Side-chain swaps in a minibinder against a Corynebacterium hindlerae GntR family regulator

A lone phenylalanine, on a loop between two leucine-rich helices, marks the binding site on this GntR family transcriptional regulator from Corynebacterium hindlerae. The helices offer a hydrophobic surface bordered by charged residues, and a 76-residue minibinder lays two helices of its own against it. All structures and binding effects described here are computational predictions, not measurements.

Target sequence: MVSLNTENPAPLYLQLRDSIVCEITAGRLKRGSKLGSVRSVAADFGINPATVKQSYDLLQEQGIVVTRGRQGTFVAVNSIDLLVQQLGILLDQGFSAAEIRSCLAQLEQEHAR

Starting binder: SRRRRRGAGELTPAEREILRRRLMNIGSYLIELKRRLRAGGLSEEEEREVRANIAEGRAAIEDVLEEYEAEEAAAQ

A model of the two together, with the target as the first chain:
Amino acid sequence: MVSLNTENPAPLYLQLRDSIVCEITAGRLKRGSKLGSVRSVAADFGINPATVKQSYDLLQEQGIVVTRGRQGTFVAVNSIDLLVQQLGILLDQGFSAAEIRSCLAQLEQEHAR
Amino acid sequence: SRRRRRGAGELTPAEREILRRRLMNIGSYLIELKRRLRAGGLSEEEEREVRANIAEGRAAIEDVLEEYEAEEAAAQ
Repeated sequence: MVSLNTENPAPLYLQLRDSIVCEITAGRLKRGSKLGSVRSVAADFGINPATVKQSYDLLQEQGIVVTRGRQGTFVAVNSIDLLVQQLGILLDQGFSAAEIRSCLAQLEQEHAR
Repeated sequence: SRRRRRGAGELTPAEREILRRRLMNIGSYLIELKRRLRAGGLSEEEEREVRANIAEGRAAIEDVLEEYEAEEAAAQ
């Protein structure tokens, strides 16, 4: 699920943050799961460790992960909590409930059987 | 203010793409759970848990949207 997209104008640290959010909402990263170390993730994706740390700092600032010193960085929320948080953000950005429902229904229909 | 969306009506193509992308990320929980049901291989207990989690996720989405709509109505 995590991939760098050269057509995406968003900074890499936001792309990485969004990918981690997606993994949590999909249930592939559960509350208590340990994220890769900054150095390991940077090596795996061929990106600057500062970029990975920037992503982790943003996730921590948003309460999505928690850093426990040398033990590492851990997912602090479950999929439902994050889903609710992300919906609230969309509503705060001005999308209406009707627009959100319509789009969700369309996406669910696209992925149904 | 939450009323900043006073443009020319419906979503622009760019706004629609942003919404679709964000909702794909949000909805991936339910999509993945449904995929597991379709793939098979789950025990009866596992199927019950997955179906319960799907229902819980749908209810959580609806609760948030209903709360927002109630707040909009009260502000009218």

Each variant is compared with the template, the best design up to that point. Swaps are always in the binder.

(1) R4->P replaces a loop residue with no steady target contact, and I26->V shortens a first-helix residue lying against target L83, Q86, L87 and L90. Predicted affinity is higher, and this variant becomes the template. P4 grazes target G94, while V26 keeps all its predecessor's partners except L90. Binder R22 loses a hydrogen bond to target Q86. The smaller side chain may fit more easily, or proline may stiffen the loop, but the two effects cannot be separated.

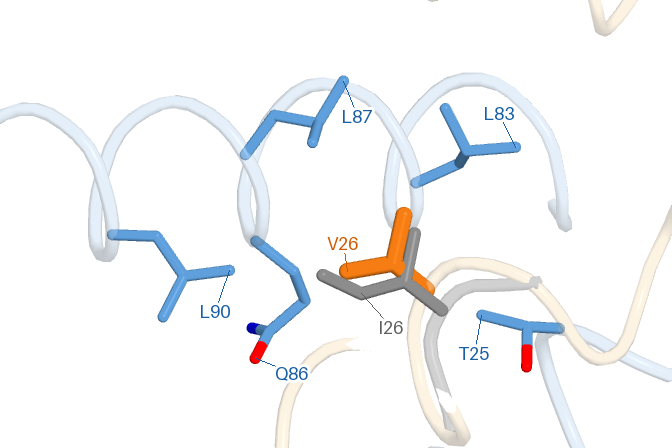
I26->V near target T25, L83, Q86, L87 and L90, with the old side chain in gray, the new one in orange and target residues in blue. In every panel, a dashed line is a polar contact in that particular model; the text counts only contacts that most of the models share.

(2) N25->K changes a first-helix asparagine that hydrogen-bonds to target D18, rests against V21 and makes a backbone hydrogen bond with T25. Predicted binding is essentially unchanged, so the template stays. K25 forms a salt bridge with D18 but comes close to the like charge of target R17, and binder V64 loses contact with target L87. The new attraction may just offset the repulsion and the lost contacts.

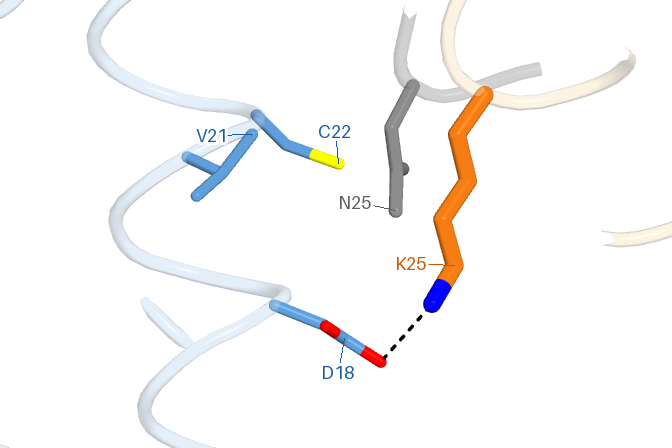
N25->K beside target D18, V21 and C22.

(3) I31->V trims a first-helix contact with target H111. E69->F replaces a second-helix glutamate that touches target A97 and forms a salt bridge with R101. The variant ranks far lower and is discarded. The model cannot place the binder with confidence, so there are no new contacts to interpret. Exchanging a charge partner for a bulky ring could be costly, but either swap may be responsible.

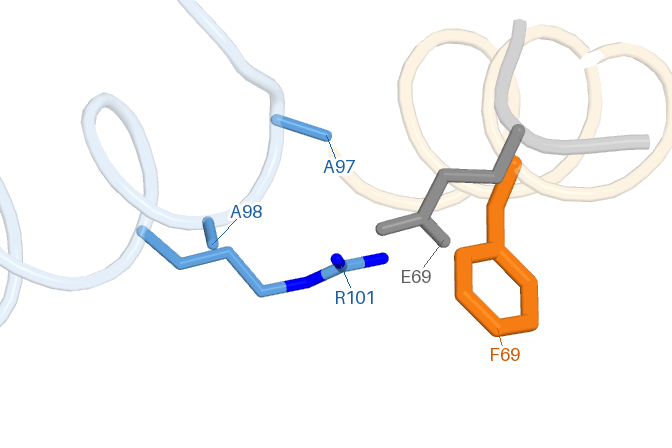
E69->F with target A97, A98 and R101.

(4) Y68->W enlarges a second-helix aromatic residue that leans on target L91. The swap is predicted to impair binding and is not kept. W68 still touches L91 but finds no additional partner, and binder L19 loses contact with target C103. The larger ring may disturb the seating of the helices without adding useful packing.

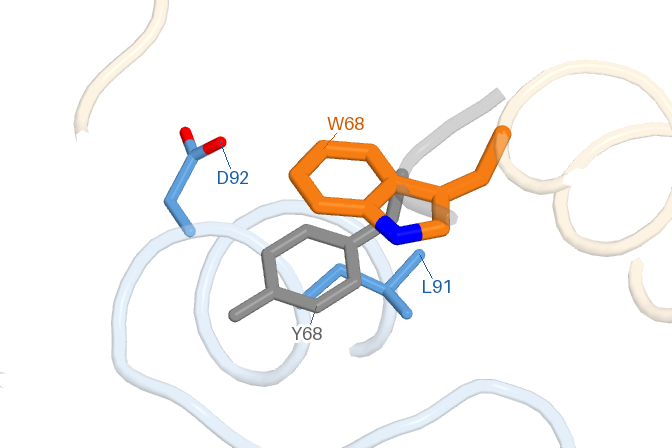
Y68->W next to target L91 and D92.

(5) R58->K retains the positive charge of a second-helix residue that forms a salt bridge with target E108. The variant ranks about level with the template, which is retained. K58 has no steady contact with the target, so this bridge appears dispensable, perhaps because binder K34 also pairs with E108.

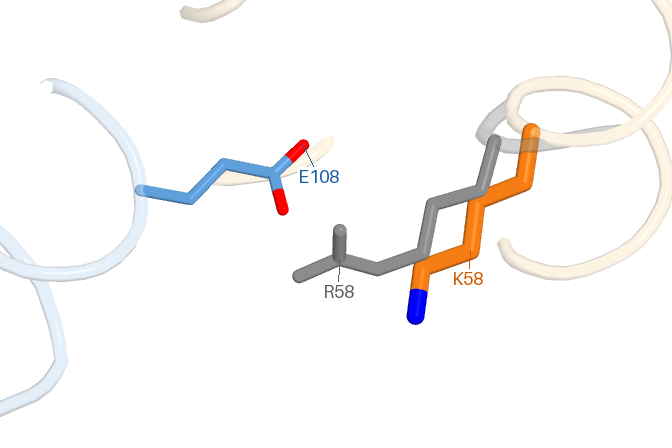
R58->K opposite target E108.

(6) R6->S shortens a loop residue that brushes target G94 and S96. R20->Q neutralizes a first-helix arginine that lies along target C103 and L107 and pairs with E110. Predicted affinity hardly moves, and neither swap is carried forward. S6 makes no lasting contact, and Q20 keeps only C103. The bridge to E110 seems to contribute little, as is common for ion pairs exposed to water.

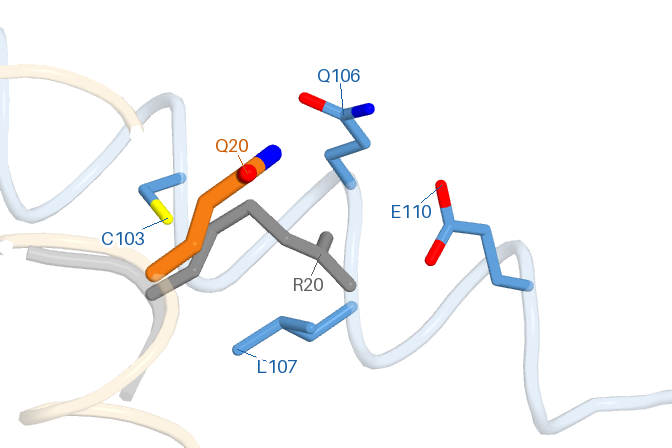
R20->Q with target C103, Q106, L107 and E110.

(7) R22->K alters a first-helix residue that touches target L90, hydrogen-bonds to Q93 and sits near the positive charge of R17. Predicted binding is about the same, leaving the template in place. K22 keeps only the L90 contact. Relief of the repulsion may balance the lost hydrogen bond, or both may be minor.

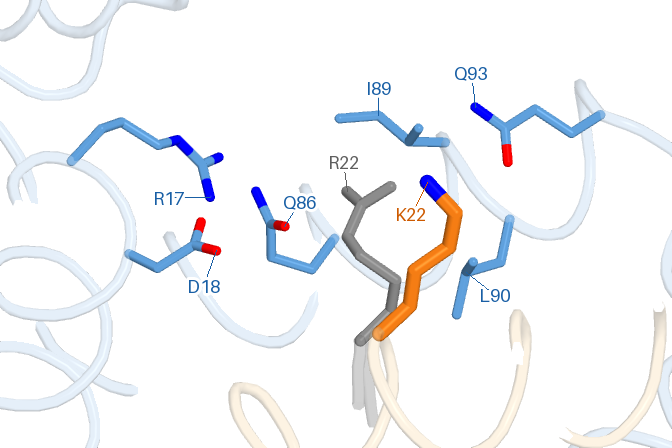
R22->K among target R17, D18, Q86, I89, L90 and Q93.

(8) L65->I moves the branch point of a second-helix side chain nestled among target L91, A97, I100 and R101. Predicted affinity is much lower, and the template keeps its leucine. I65 reaches only R101. Binder L11 and L19 also lose target E99, and L19 loses C103. Isoleucine is just as hydrophobic but branches next to the backbone, so it probably cannot fill this pocket, and the misfit appears to spread to other contacts.

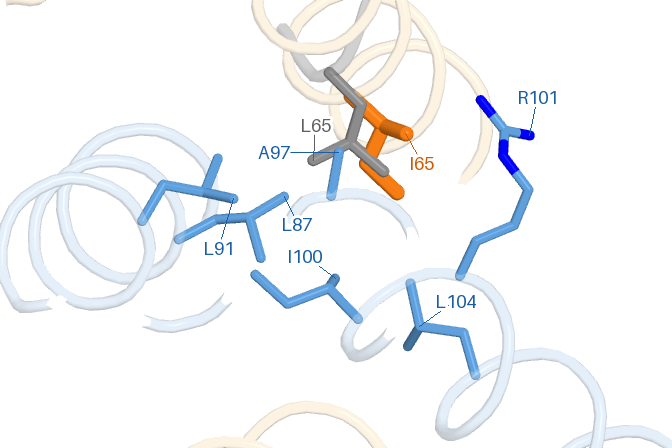
L65->I amid target L87, L91, A97, I100, R101 and L104.

(9) E69->P replaces only the second-helix glutamate that meets target A97 and R101. The variant ranks lower and is set aside. P69 holds neither contact, although binder R22 regains its hydrogen bond to target Q86. Both variants that remove E69 fare worse, which is consistent with a useful salt bridge. Proline also disrupts helical hydrogen bonding, however, so the loss cannot be assigned to charge alone.

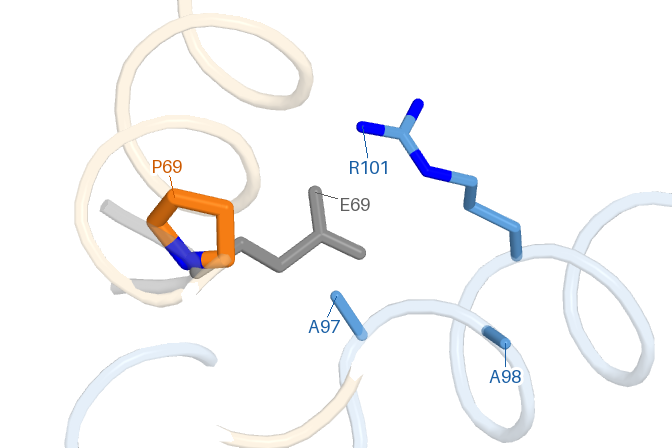
E69->P near target A97, A98 and R101.

(10) R20->F puts an aromatic ring in place of the arginine that contacts target C103, L107 and E110. Predicted binding is reduced, and the swap is dropped. F20 touches only C103, just as Q20 does in variant 6 at no apparent cost. The lost contacts therefore do not explain the result. A rigid, nonpolar ring may suit this partly polar edge less well than a flexible, polar chain.

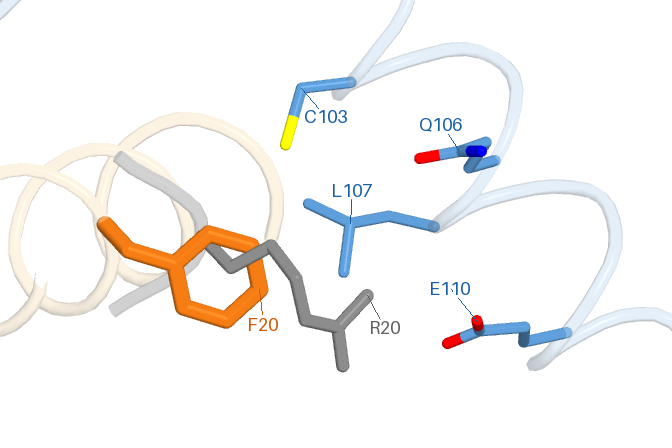
R20->F with target C103, Q106, L107 and E110.

(11) Y68->M exchanges the ring resting on target L91 for a flexible chain. This variant ranks lower than the template and is not adopted. M68 touches target S96, A97 and I100 as well as L91. Binder E15 and I18 reach target F95, and binder R21 pairs with target D18. However, binder L65 loses target L91, and binder R22 loses its bond to target Q93. Methionine may intrude on the pocket that L65 occupies, so that the extra contacts come at the expense of a better one.

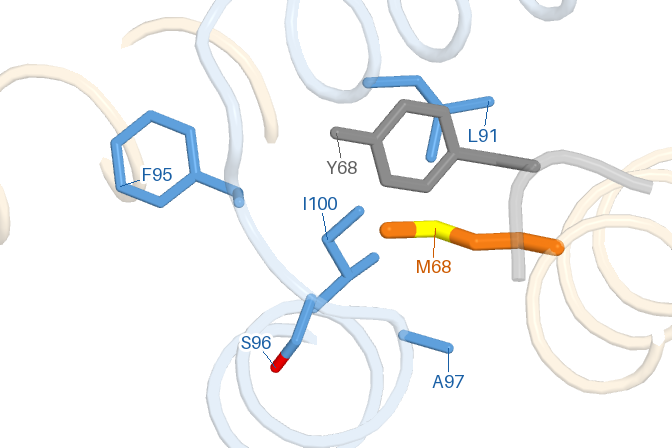
Y68->M beside target L91, F95, S96, A97 and I100.

(12) L19->Y enlarges a first-helix residue surrounded by target L90, F95, E99 and C103. E66->I replaces a second-helix residue that only skims target R101. Predicted binding is unchanged overall, and the template stands. Y19 keeps F95, gives up the other partners and hydrogen-bonds to target Q93, while I66 remains marginal. Binder R22 loses target L90 and Q93, and binder L11 loses E99. Binder A8, A14 and N25 gain contacts with target F95, P9 and C22, respectively. The gains and losses appear to cancel.

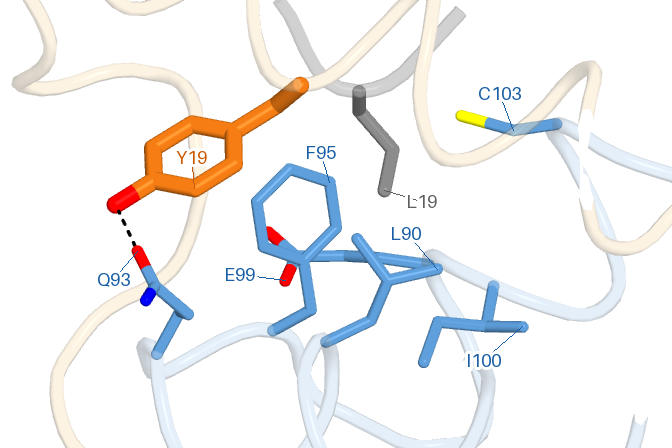
L19->Y among target L90, Q93, F95, E99, I100 and C103.

(13) L30->F enlarges a first-helix residue that has only a glancing contact with target E108. Predicted affinity is much higher, and the variant becomes the new template. F30 now rests against E108, presumably along the nonpolar stem of that side chain. Binder N25 gains a hydrogen bond and close contact with target Q86, while binder R22 loses Q93 and V26 loses L83. The ring probably fills space that leucine leaves open, and it may also adjust how the helix sits.

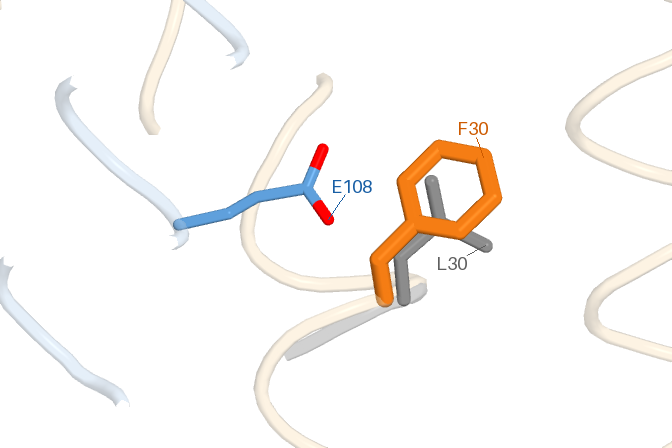
L30->F next to target E108.

(14) N25->K is tested again, now in a template where the asparagine hydrogen-bonds to both target D18 and Q86, touches V21 and keeps its backbone bond to T25. Predicted binding is sharply reduced, so N25 stays. K25 merely grazes T25, and binder S28 loses its hydrogen bonds to target C22 and T25. New contacts of binder V26 with target L83 and binder I61 with target L104 do not make up for this. Compared with variant 2, the asparagine has more to lose and the lysine forms no bridge to D18, which may explain the different outcome.

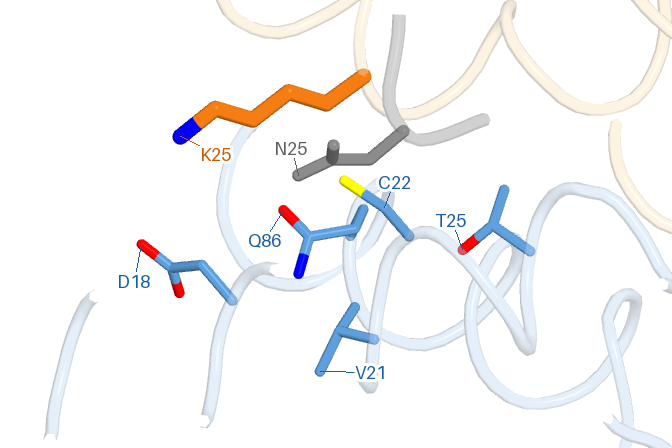
N25->K with target D18, V21, C22, T25 and Q86.

(15) L19->A cuts back the leucine that contacts target L90, F95, E99 and C103. E62->P replaces a second-helix glutamate paired with target R101. Together they are predicted to impair binding severely, and both are discarded. The binder shifts, with A19 touching only F95 and P62 scarcely reaching R101. Binder R21 and R22 find new partners, but binder R20 loses target E110 and binder N25 loses its bond to target D18. A hydrophobic cavity and a proline within a helix are both plausible causes, and neither is tested alone.

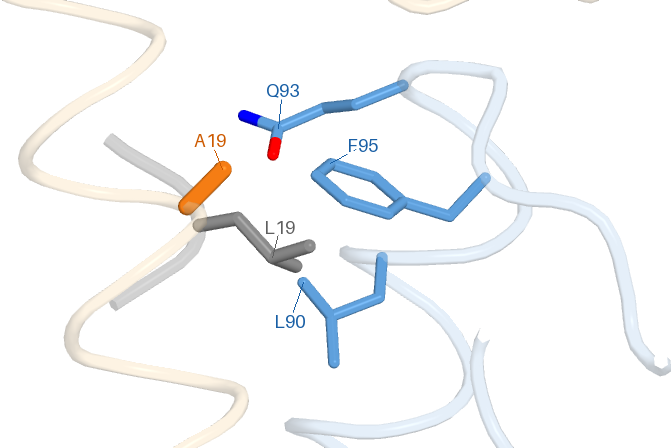
L19->A near target L90, Q93 and F95, with the old binder laid onto the new pose.

(16) N25->H replaces the asparagine bonded to target D18, Q86 and T25. G27->L adds a side chain at a first-helix position that lightly touches target L104. The variant ranks far below the template and is dropped. H25 contacts only target C22, while L27 meets target C103, L104 and L107. The binder moves: its L11 loses target F95 and E99, and its R16 pairs with E99. Leucine may wedge the helices apart where glycine allows a close approach, but the loss of the N25 bonds could also account for the result.

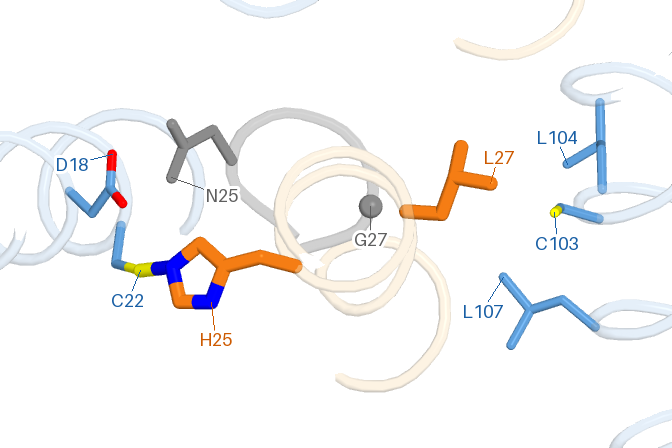
N25->H and G27->L with target D18, C22, C103, L104 and L107, the old binder laid onto the new pose.

(17) D63->R reverses the charge of a second-helix residue with no steady target contact. Predicted affinity is comparable, and the template is kept. R63 does not engage the target either, which suggests that charge matters little at this position.

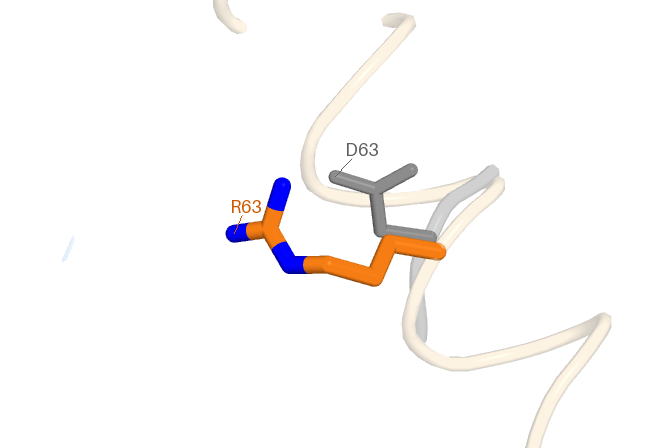
D63->R, with no target residue close enough to be drawn.

(18) R21->K shortens a first-helix residue that touches target N8. The ranking is much the same, and the swap is not carried forward. K21 has no stable contact. Binder R6 gains a hydrogen bond to the backbone of target G94, while binder N25 loses its bond to target D18. Neither the N8 contact nor that single bond appears essential.

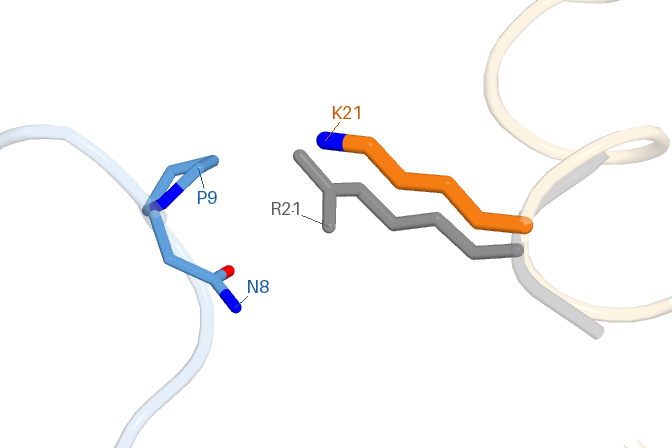
R21->K beside target N8 and P9.

(19) L23->M unbranches a first-helix side chain enclosed by target L90, I100, C103 and L104. Predicted binding is improved, and this variant becomes the template. M23 keeps the same partners, and binder F30 now also reaches target L104. The flexible methionine may conform better to the pocket and let the nearby ring settle closer.

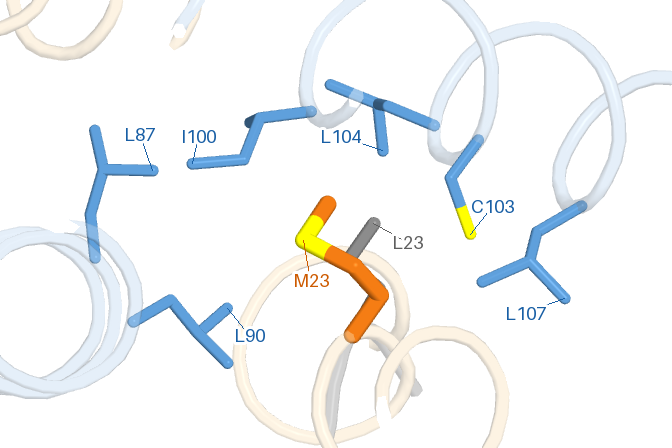
L23->M amid target L87, L90, I100, C103, L104 and L107.

The best design overall is variant 19, which carries R4->P, L23->M, I26->V and L30->F. It ranks far higher than the starting binder, and its interface is predicted with confidence.

Final binder: SRRPRRGAGELTPAEREILRRRMMNVGSYFIELKRRLRAGGLSEEEEREVRANIAEGRAAIEDVLEEYEAEEAAAQ

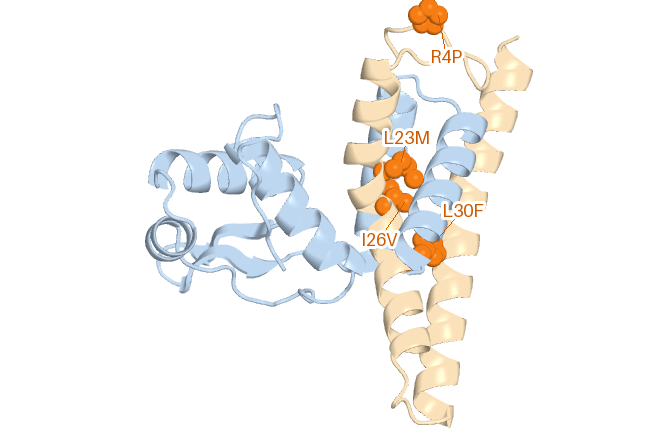
The final complex, with the target in pale blue, the binder in pale orange and the side chains that differ from the start as orange spheres.

For this target, the predictions favor a hydrophobic core closely matched in shape. On the first binder helix, this means methionine at 23 among target L90, I100, C103 and L104, and phenylalanine at 30 against L104 and E108. Position 19 suits a sizeable side chain beside target F95, either leucine or apparently tyrosine. Valine suits position 26, although it is tested only alongside P4. On the second helix, the predictions favor leucine at 65 in the pocket of target L91, A97 and I100, with tyrosine at 68 beside it. Binder I61 and V64 extend this core over target L87 but are untested.

At the polar margin, the predictions favor asparagine at 25, which with S28 ties the binder to target D18, C22, T25 and Q86. Glutamates at 62 and 69, facing target R101, are worth keeping, though the evidence is confounded. Binder positions 21, 22, 58 and 63 tolerate the charged replacements tried, without gain. The changes to avoid are isoleucine at 65, tryptophan or methionine at 68, phenylalanine at 20, lysine at 25 once F30 is present, and proline in the second helix. Alanine at 19, histidine at 25, leucine at 27, valine at 31 and phenylalanine at 69 are also suspect, but each appears only in a double swap.